A binder for this Nocardiaceae protein, a member of the phosphopantetheine attachment site family, has to reconcile two kinds of chemistry. The site exposes aliphatic side chains and a phenylalanine among aspartates and glutamates, so nonpolar surface must be covered while the nearby acids keep access to water or polar partners.

Target sequence: MPITDWLTERVACYLDVPARDIDPTTPLAEIGIDSVSALSLCGEVEERWRIPADATLVFDYPTIAEIAGYLAGELAPQAAAS

Starting minibinder sequence: SVKNLEAFAEVAGGKDFFLLMYRLRENPEARDKFEELKKLIRKYLEKGLSKKEFQEIANKMFDAIKRARKDVSDEELKELLDKIIELIENN

Here is the predicted structure of the unmutated complex.
């Protein structure tokens, strides 16, 4: 499953809405995610992708698209080496 | 810890604090304060706080809120600060 699709489904679960209604370029804060759910997402990211994802991740990458870009860079070691 | 994370999220007012952090990130003039506030939040989440460290975080949150939410009165900001202090003193 693409990283963006997985993130979108998790956010949809927190909001109890269909995943297709979520725009991955809208800031999570504006979509209506509260701080607890956003920080819980950080824990899910770390568990799912086995990448260090402390609670400040959502402050640095406030949209699904930005989080997905960060994860793609971390998961592609040869692309991330530059 | 999870307990520190939940206490912080309760004090931060959920969506309002999260939106504040987003607006600080997007404002080039506030970028230094955004980075300082992130570092203090990380310290709180990982280590807990001394009273002095809490006062530093509360002051920076107060300044950041004033810069990001021009329609927020000084009284509203004081209430948020008092809530943060009360939560930390009770944990």
């Amino acid at each position: 499953m693409p990283i963006t699709d997985w993130l979108t489904e998790r956010v949809a679960c927190y909001l109890d809405v269909p995943a297709r209604d979520i725009d991955p370029t809208t800031p999570l804060a504006e979509i209506g995610i509260d701080s607890v759910s956003a920080l819980s997402l950080c824990g899910e990211v770390e568990e799912r992708w086995r990448i260090p994802a402390d609670a400040t991740l959502v402050f640095d990458y406030p949209t699904i698209a930005e989080i997905a870009g960060y994860l793609a860079g971390e998961l592609a070691p040869q692309a991330a080496a530059s | 810890s999870v307990k520190n994370l939940e206490a912080f999220a309760e004090v931060a007012g959920g969506k309002d604090f999260f939106l504040l952090m987003y607006r600080l990130r997007e404002n080039p003039e506030a970028r230094d304060k955004f980075e300082e506030l992130k570092k203090l939040i990380r310290k709180y989440l990982e280590k807990g706080l001394s009273k002095k460290e809490f006062q530093e975080i509360a002051n920076k949150m107060f300044d950041a809120i004033k810069r990001a939410r021009k329609d927020v009165s000084d009284e509203e900001l004081k209430e948020l600060l008092d809530k943060i202090i009360e939560l930390i003193e009770n944990n």

All structures and changes in binding described here were predicted by computation, and none was measured. Each mutant was made from the template, the best binder at that point, and compared with it.

## Mutant 1: L19A, F34I

Together, L19A and F34I were predicted to impair binding. Binder L19 had rested against target A29, and binder F34 against target F59. The mutant could not be placed reliably, possibly because the smaller side chains left both nonpolar contacts incomplete.

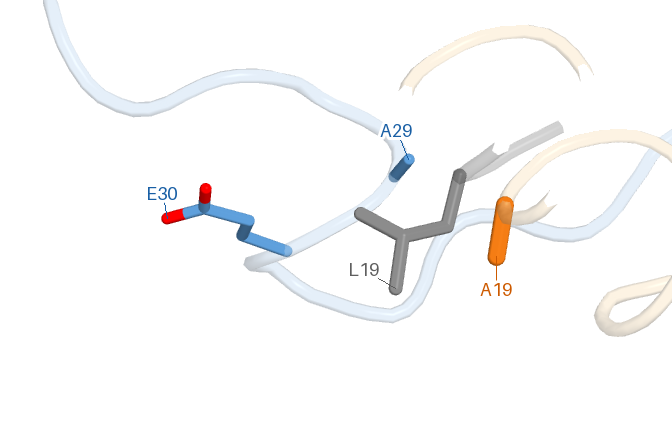
L19A is shown with the old side chain in gray, the new one in orange, and target A29 and E30 in blue. The close-ups each come from a single predicted structure, whose polar contacts are dashed; the text goes by what most predictions agree on, which may be fewer bonds.

## Mutant 2: K15R, R42K

K15R with R42K left predicted binding essentially unchanged. Binder R15 still touched target G32 but traded contact with D34 for a hydrogen bond to the A29 backbone. Binder K42 kept the salt bridge to target D54 and lost the hydrogen bond and packing with T56. These charge-preserving exchanges were tolerated but not adopted.

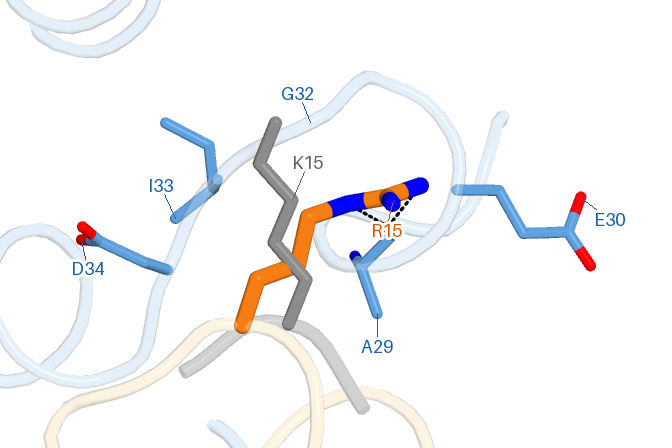
K15R is shown with target A29, E30, G32, I33 and D34.

## Mutant 3: A9M, M21W

The pairing of A9M and M21W was expected to impair binding. Binder A9 and M21 had touched target V36 and F59, respectively. No dependable complex emerged, and added bulk at either position may have caused crowding.

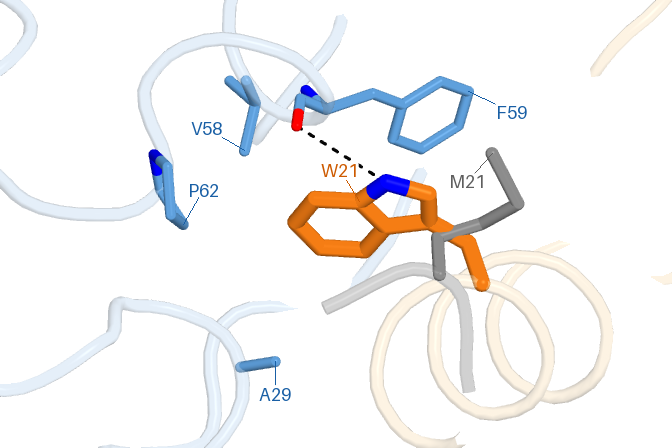
M21W appears with target A29, V58, F59 and P62.

## Mutant 4: A9F, F18D

A9F combined with F18D impaired predicted binding and left the binder's placement uncertain. Binder F18 had occupied a hydrophobic patch formed by target L28, A29, A38, V58 and F59. Burying aspartate there would probably be costly, although a new ring beside target V36 could also have contributed.

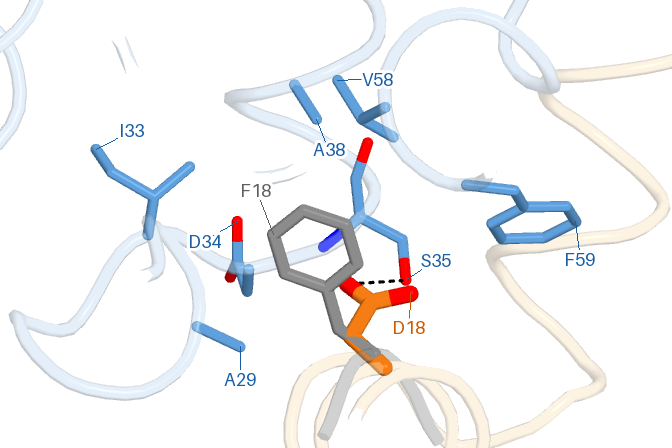
F18D is drawn with target residues including A29, A38, V58 and F59.

## Mutant 5: G14N, Y22N

For G14N plus Y22N, the prediction was impaired binding, with no trustworthy pose. The backbone of binder loop residue G14 had hydrogen-bonded to target S35, while binder Y22 lay against target P27 and P62. Asparagine may have strained the loop, covered the prolines poorly, or both.

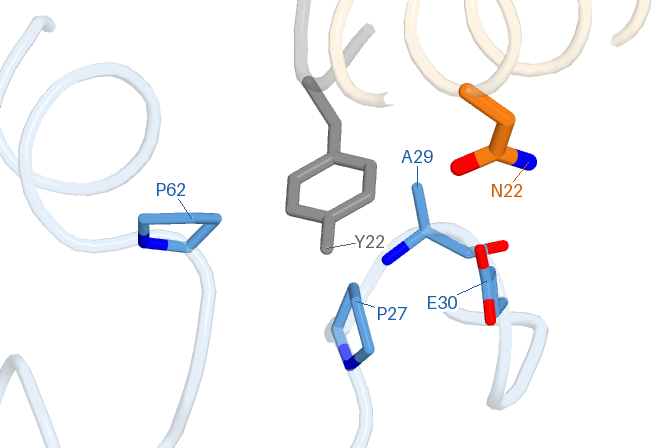
Y22N is overlaid on the template's pose, with target P27, A29, E30 and P62.

## Mutant 6: F17T, L19V

Introducing F17T and L19V was predicted to impair binding. Binder F17 had only grazed target F59, and binder L19 had contacted target A29. The new contacts were unresolved, but two β-branched residues might have destabilized the binder's second helix.

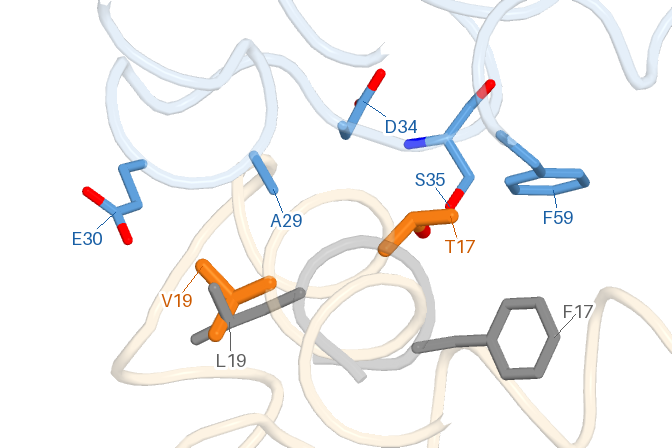
L19V and F17T are overlaid on the template's pose, with target A29, E30, D34, S35 and F59.

## Mutant 7: G14H, F34V

G14H and F34V jointly impaired modelled binding, and no clear arrangement was found. The mutations replaced the glycine bonded to target S35 and a ring lying against target F59, so either lost backbone freedom or lost aromatic packing could have been responsible.

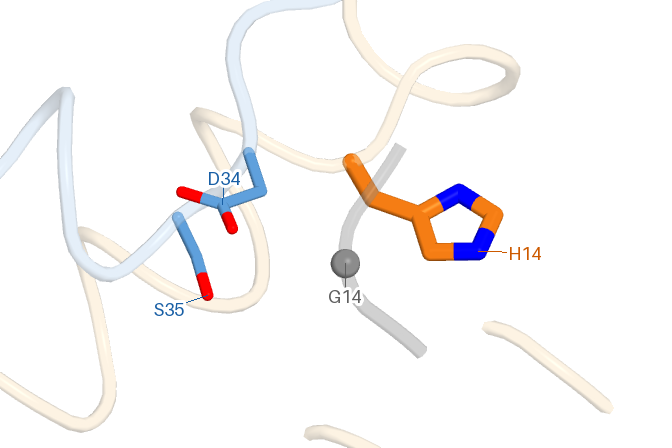
G14H is shown with target D34 and S35.

## Mutant 8: F34Y

F34Y alone was predicted to impair binding. Binder F34 had contacted target F59, whereas the tyrosine mutant gave no reliable complex. Only a hydroxyl was added, suggesting that this position had little room for, or tolerance of, a polar group.

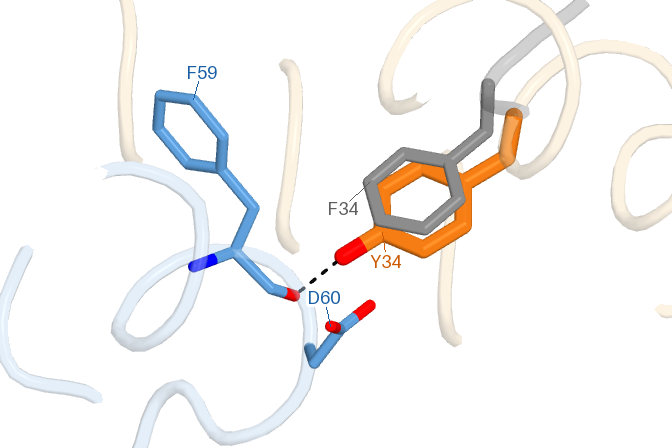
F34Y appears with target F59 and D60.

## Mutant 9: F18M, R42N

F18M with R42N was predicted to improve binding. Binder M18 retained contact with target A29 and A38 but exchanged L28, V58 and F59 for I33, D34 and S35. Binder N42 hydrogen-bonded to target D54 in place of the salt bridge and no longer reached T56. The backbone of binder G13 also gained a hydrogen bond to target S35.

Flexible methionine may have let the binder settle closer to that serine, although neither mutation was tested alone. This mutant became the template.

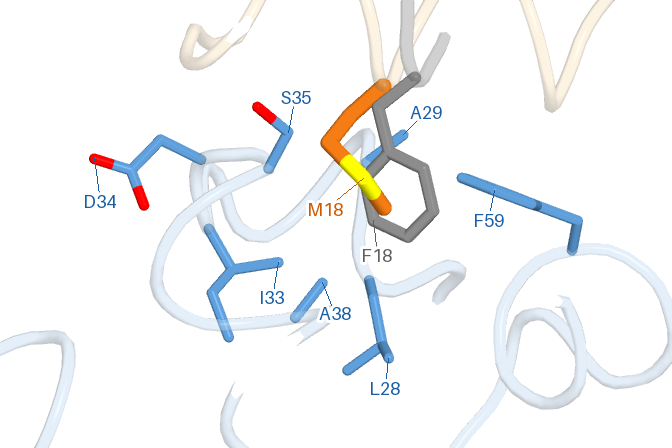
F18M is shown with target L28, A29, I33, D34, S35, A38 and F59.

## Mutant 10: A9W, Y22W

A9W and Y22W were predicted to impair binding severely. Binder A9 had been in marginal contact with target V36, and binder Y22 had covered target P27 and P62. The mutant lacked a credible pose, perhaps because tryptophan was too large at one or both positions.

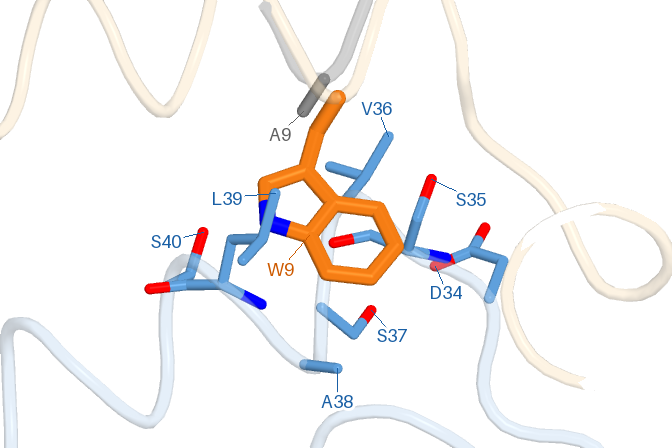
A9W is overlaid on the template's pose, with target D34 through S40.

## Mutant 11: L5S, F17S

With L5S and F17S, computed binding was greatly impaired and the interface became indeterminate. Binder L5 had leaned on target L39, while binder F17 only brushed target S35 and F59. The serines may have removed hydrophobic support from the interface or from the binder's own fold.

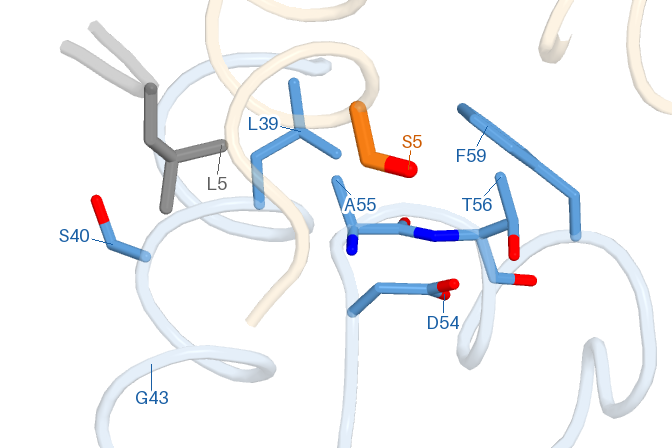
L5S is overlaid on the template's pose, with target residues including L39, S40 and G43.

## Mutant 12: F62K

The single mutation F62K was predicted to improve binding greatly. Neither residue at this position in the binder's fourth helix made persistent contact with the target. Elsewhere, binder R23 gained a salt bridge to target E30, and binder R25 gained a hydrogen bond to the target F59 backbone while losing its salt bridge to E66.

Extra positive charge may have suited the acidic target, or the helices may have shifted, but the contacts did not explain so large an effect. F62K was carried into the template.

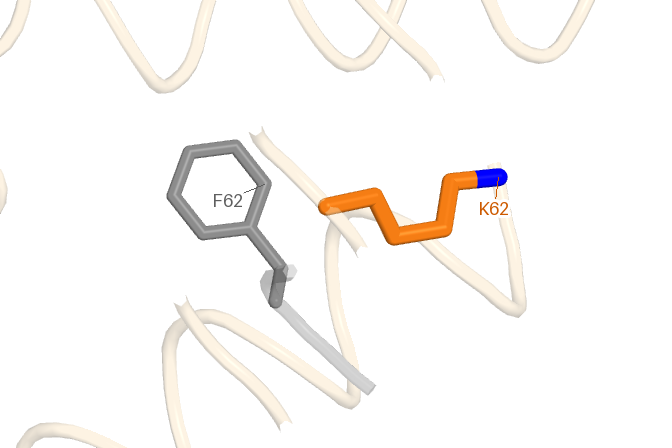
F62K is shown with the previous binder overlaid on the new pose and no target residue near enough to draw.

## Mutant 13: M18R, M21F

M18R plus M21F sharply impaired predicted binding. Binder M18 had contacted target A29, S35, A38 and F59, the last shared with binder M21. No reliable placement remained, plausibly because a charge entered a largely nonpolar patch or a rigid ring fitted less well than methionine.

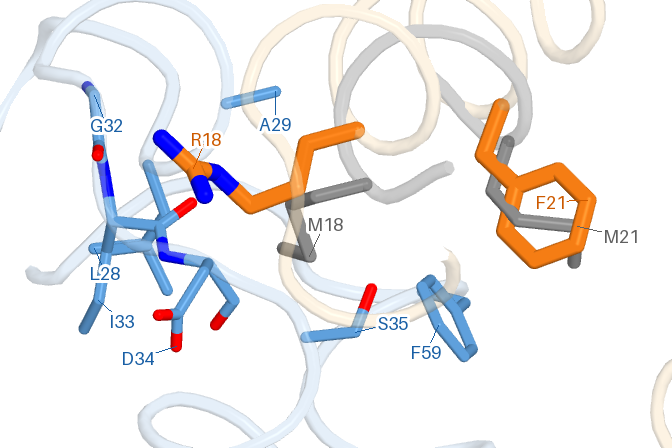
M18R and M21F are overlaid on the template's pose, with target residues including A29, S35 and F59.

## Mutant 14: M18F, R25L

Combining the reversion M18F with R25L was expected to impair binding strongly, and the pose was unresolved. Binder R25 had touched target P62 and hydrogen-bonded to the backbone of target F59 and D60. A leucine side chain cannot make such bonds, though the restored phenylalanine might also have disturbed the fit around target S35.

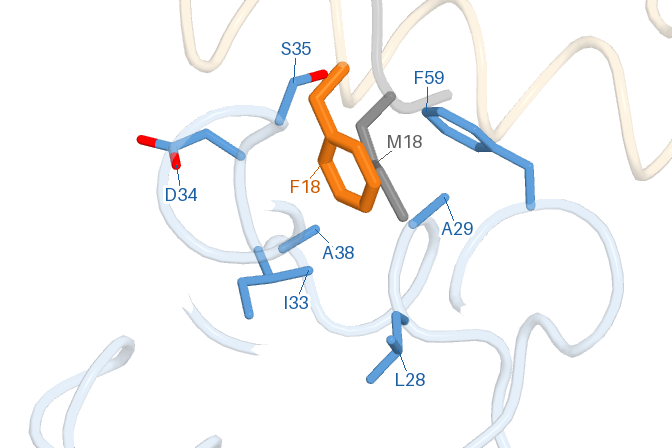
M18F is overlaid on the template's pose, with target residues including A29, S35, A38 and F59.

## Mutant 15: L19A

On its own, L19A made no appreciable difference to predicted binding. Alanine scarcely reached target A29, which leucine had covered, and the salt bridge from binder R23 to target E30 disappeared. Both contacts therefore seemed dispensable in this background. The template kept L19.

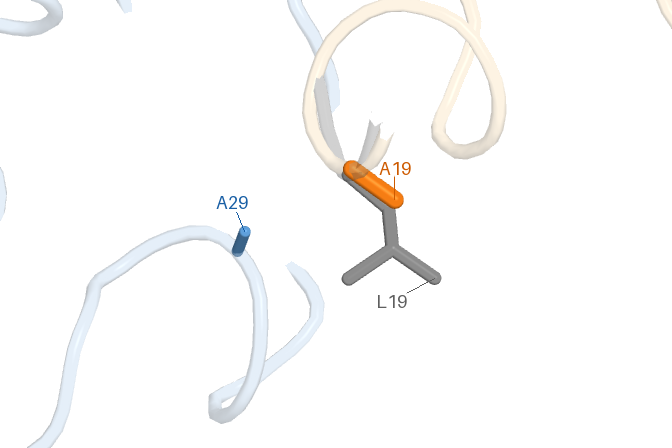
L19A is drawn with target A29.

## Mutant 16: R25N, K38Q

R25N together with K38Q was predicted to impair binding markedly. Binder K38 had lain against target T56 and F59 and formed a salt bridge with D60, whose backbone also bonded to binder R25. The mutant found no convincing pose, consistent with shorter, neutral amides lacking the reach or charge for this acidic edge.

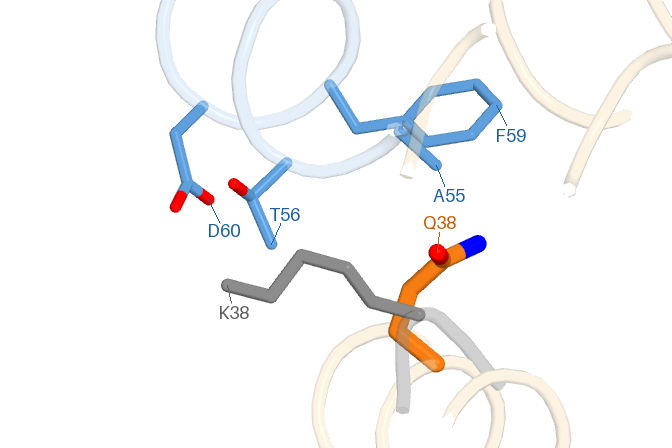
K38Q is overlaid on the template's pose, with target A55, T56, F59 and D60.

## Mutant 17: G14N, K15L

After G14N and K15L, modelled binding was heavily impaired, with no well-defined complex. Binder G14 had made backbone hydrogen bonds with target S35, and binder K15 had lain along target G32 and D34. Altered loop geometry or loss of a positive charge beside the aspartate could account for this.

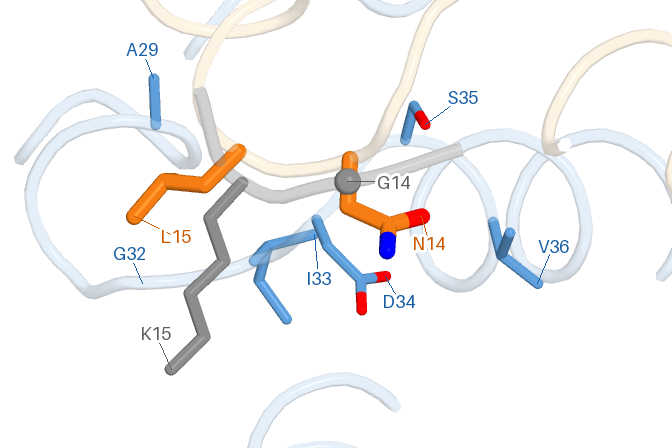
K15L and G14N appear with target A29 and G32 through V36.

## Mutant 18: A9G, A12V

A9G and A12V together were predicted to improve binding. Binder position 9 had no lasting target contact before or after, and binder V12 kept alanine's backbone hydrogen bond to target S35. Binder M18 lost contact with target F59. These contacts did not explain the gain. Both mutations entered the template.

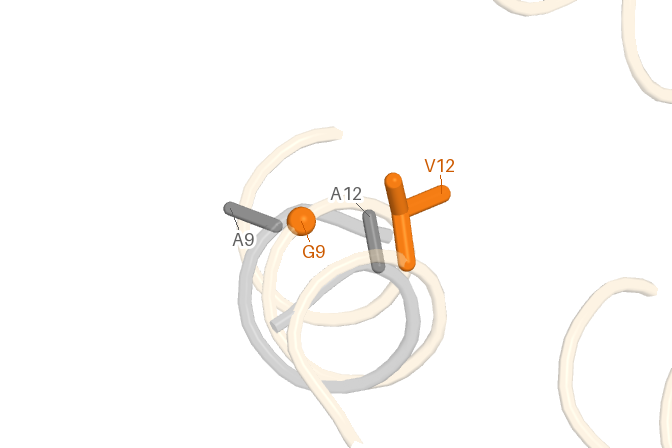
A12V and A9G are shown with no target residue near enough to draw.

## Resulting design and site preferences

Mutant 18 was the best design overall. It carried A9G, A12V, F18M, R42N and F62K, which collectively were predicted to improve binding greatly over the start.

Final sequence: SVKNLEAFGEVVGGKDFMLLMYRLRENPEARDKFEELKKLINKYLEKGLSKKEFQEIANKMKDAIKRARKDVSDEELKELLDKIIELIENN

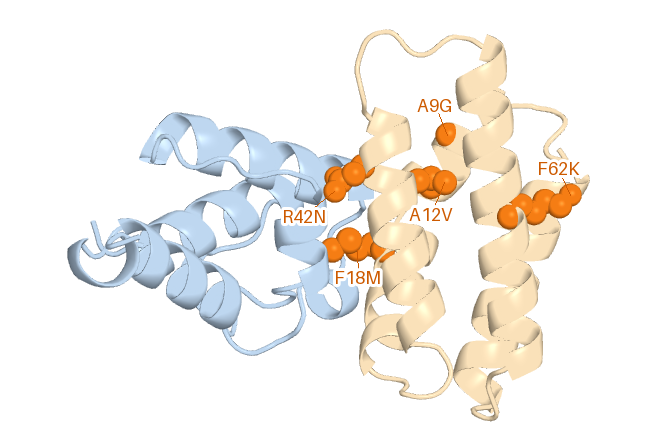
The final complex is shown with the target in pale blue, the binder in pale orange and side chains that differ from the start as orange spheres.

The predictions favored a nonpolar center, with flexible binder M18 against target A29 and A38, binder M21, F34 and I41 around target F59, and the ring of binder Y22 over target P27 and P62. On one side, the backbone of binder residues 12 to 14, including two glycines, hydrogen-bonded to target S35. Basic or polar side chains met the target's acids: binder K15 at D34, R25 at E66 and the F59 and D60 backbone, K38 at D60, and N42 at D54. Away from the interface, lysine was preferred to phenylalanine at binder position 62.

The predictions disfavored tyrosine at binder position 34. Less certainly, because the mutations came in pairs, they argued against charge at 18, bulkier residues at 9, 21 or 22, smaller ones at 5, 17, 22 or 34, replacement of G14, and neutral side chains at 15, 25 or 38.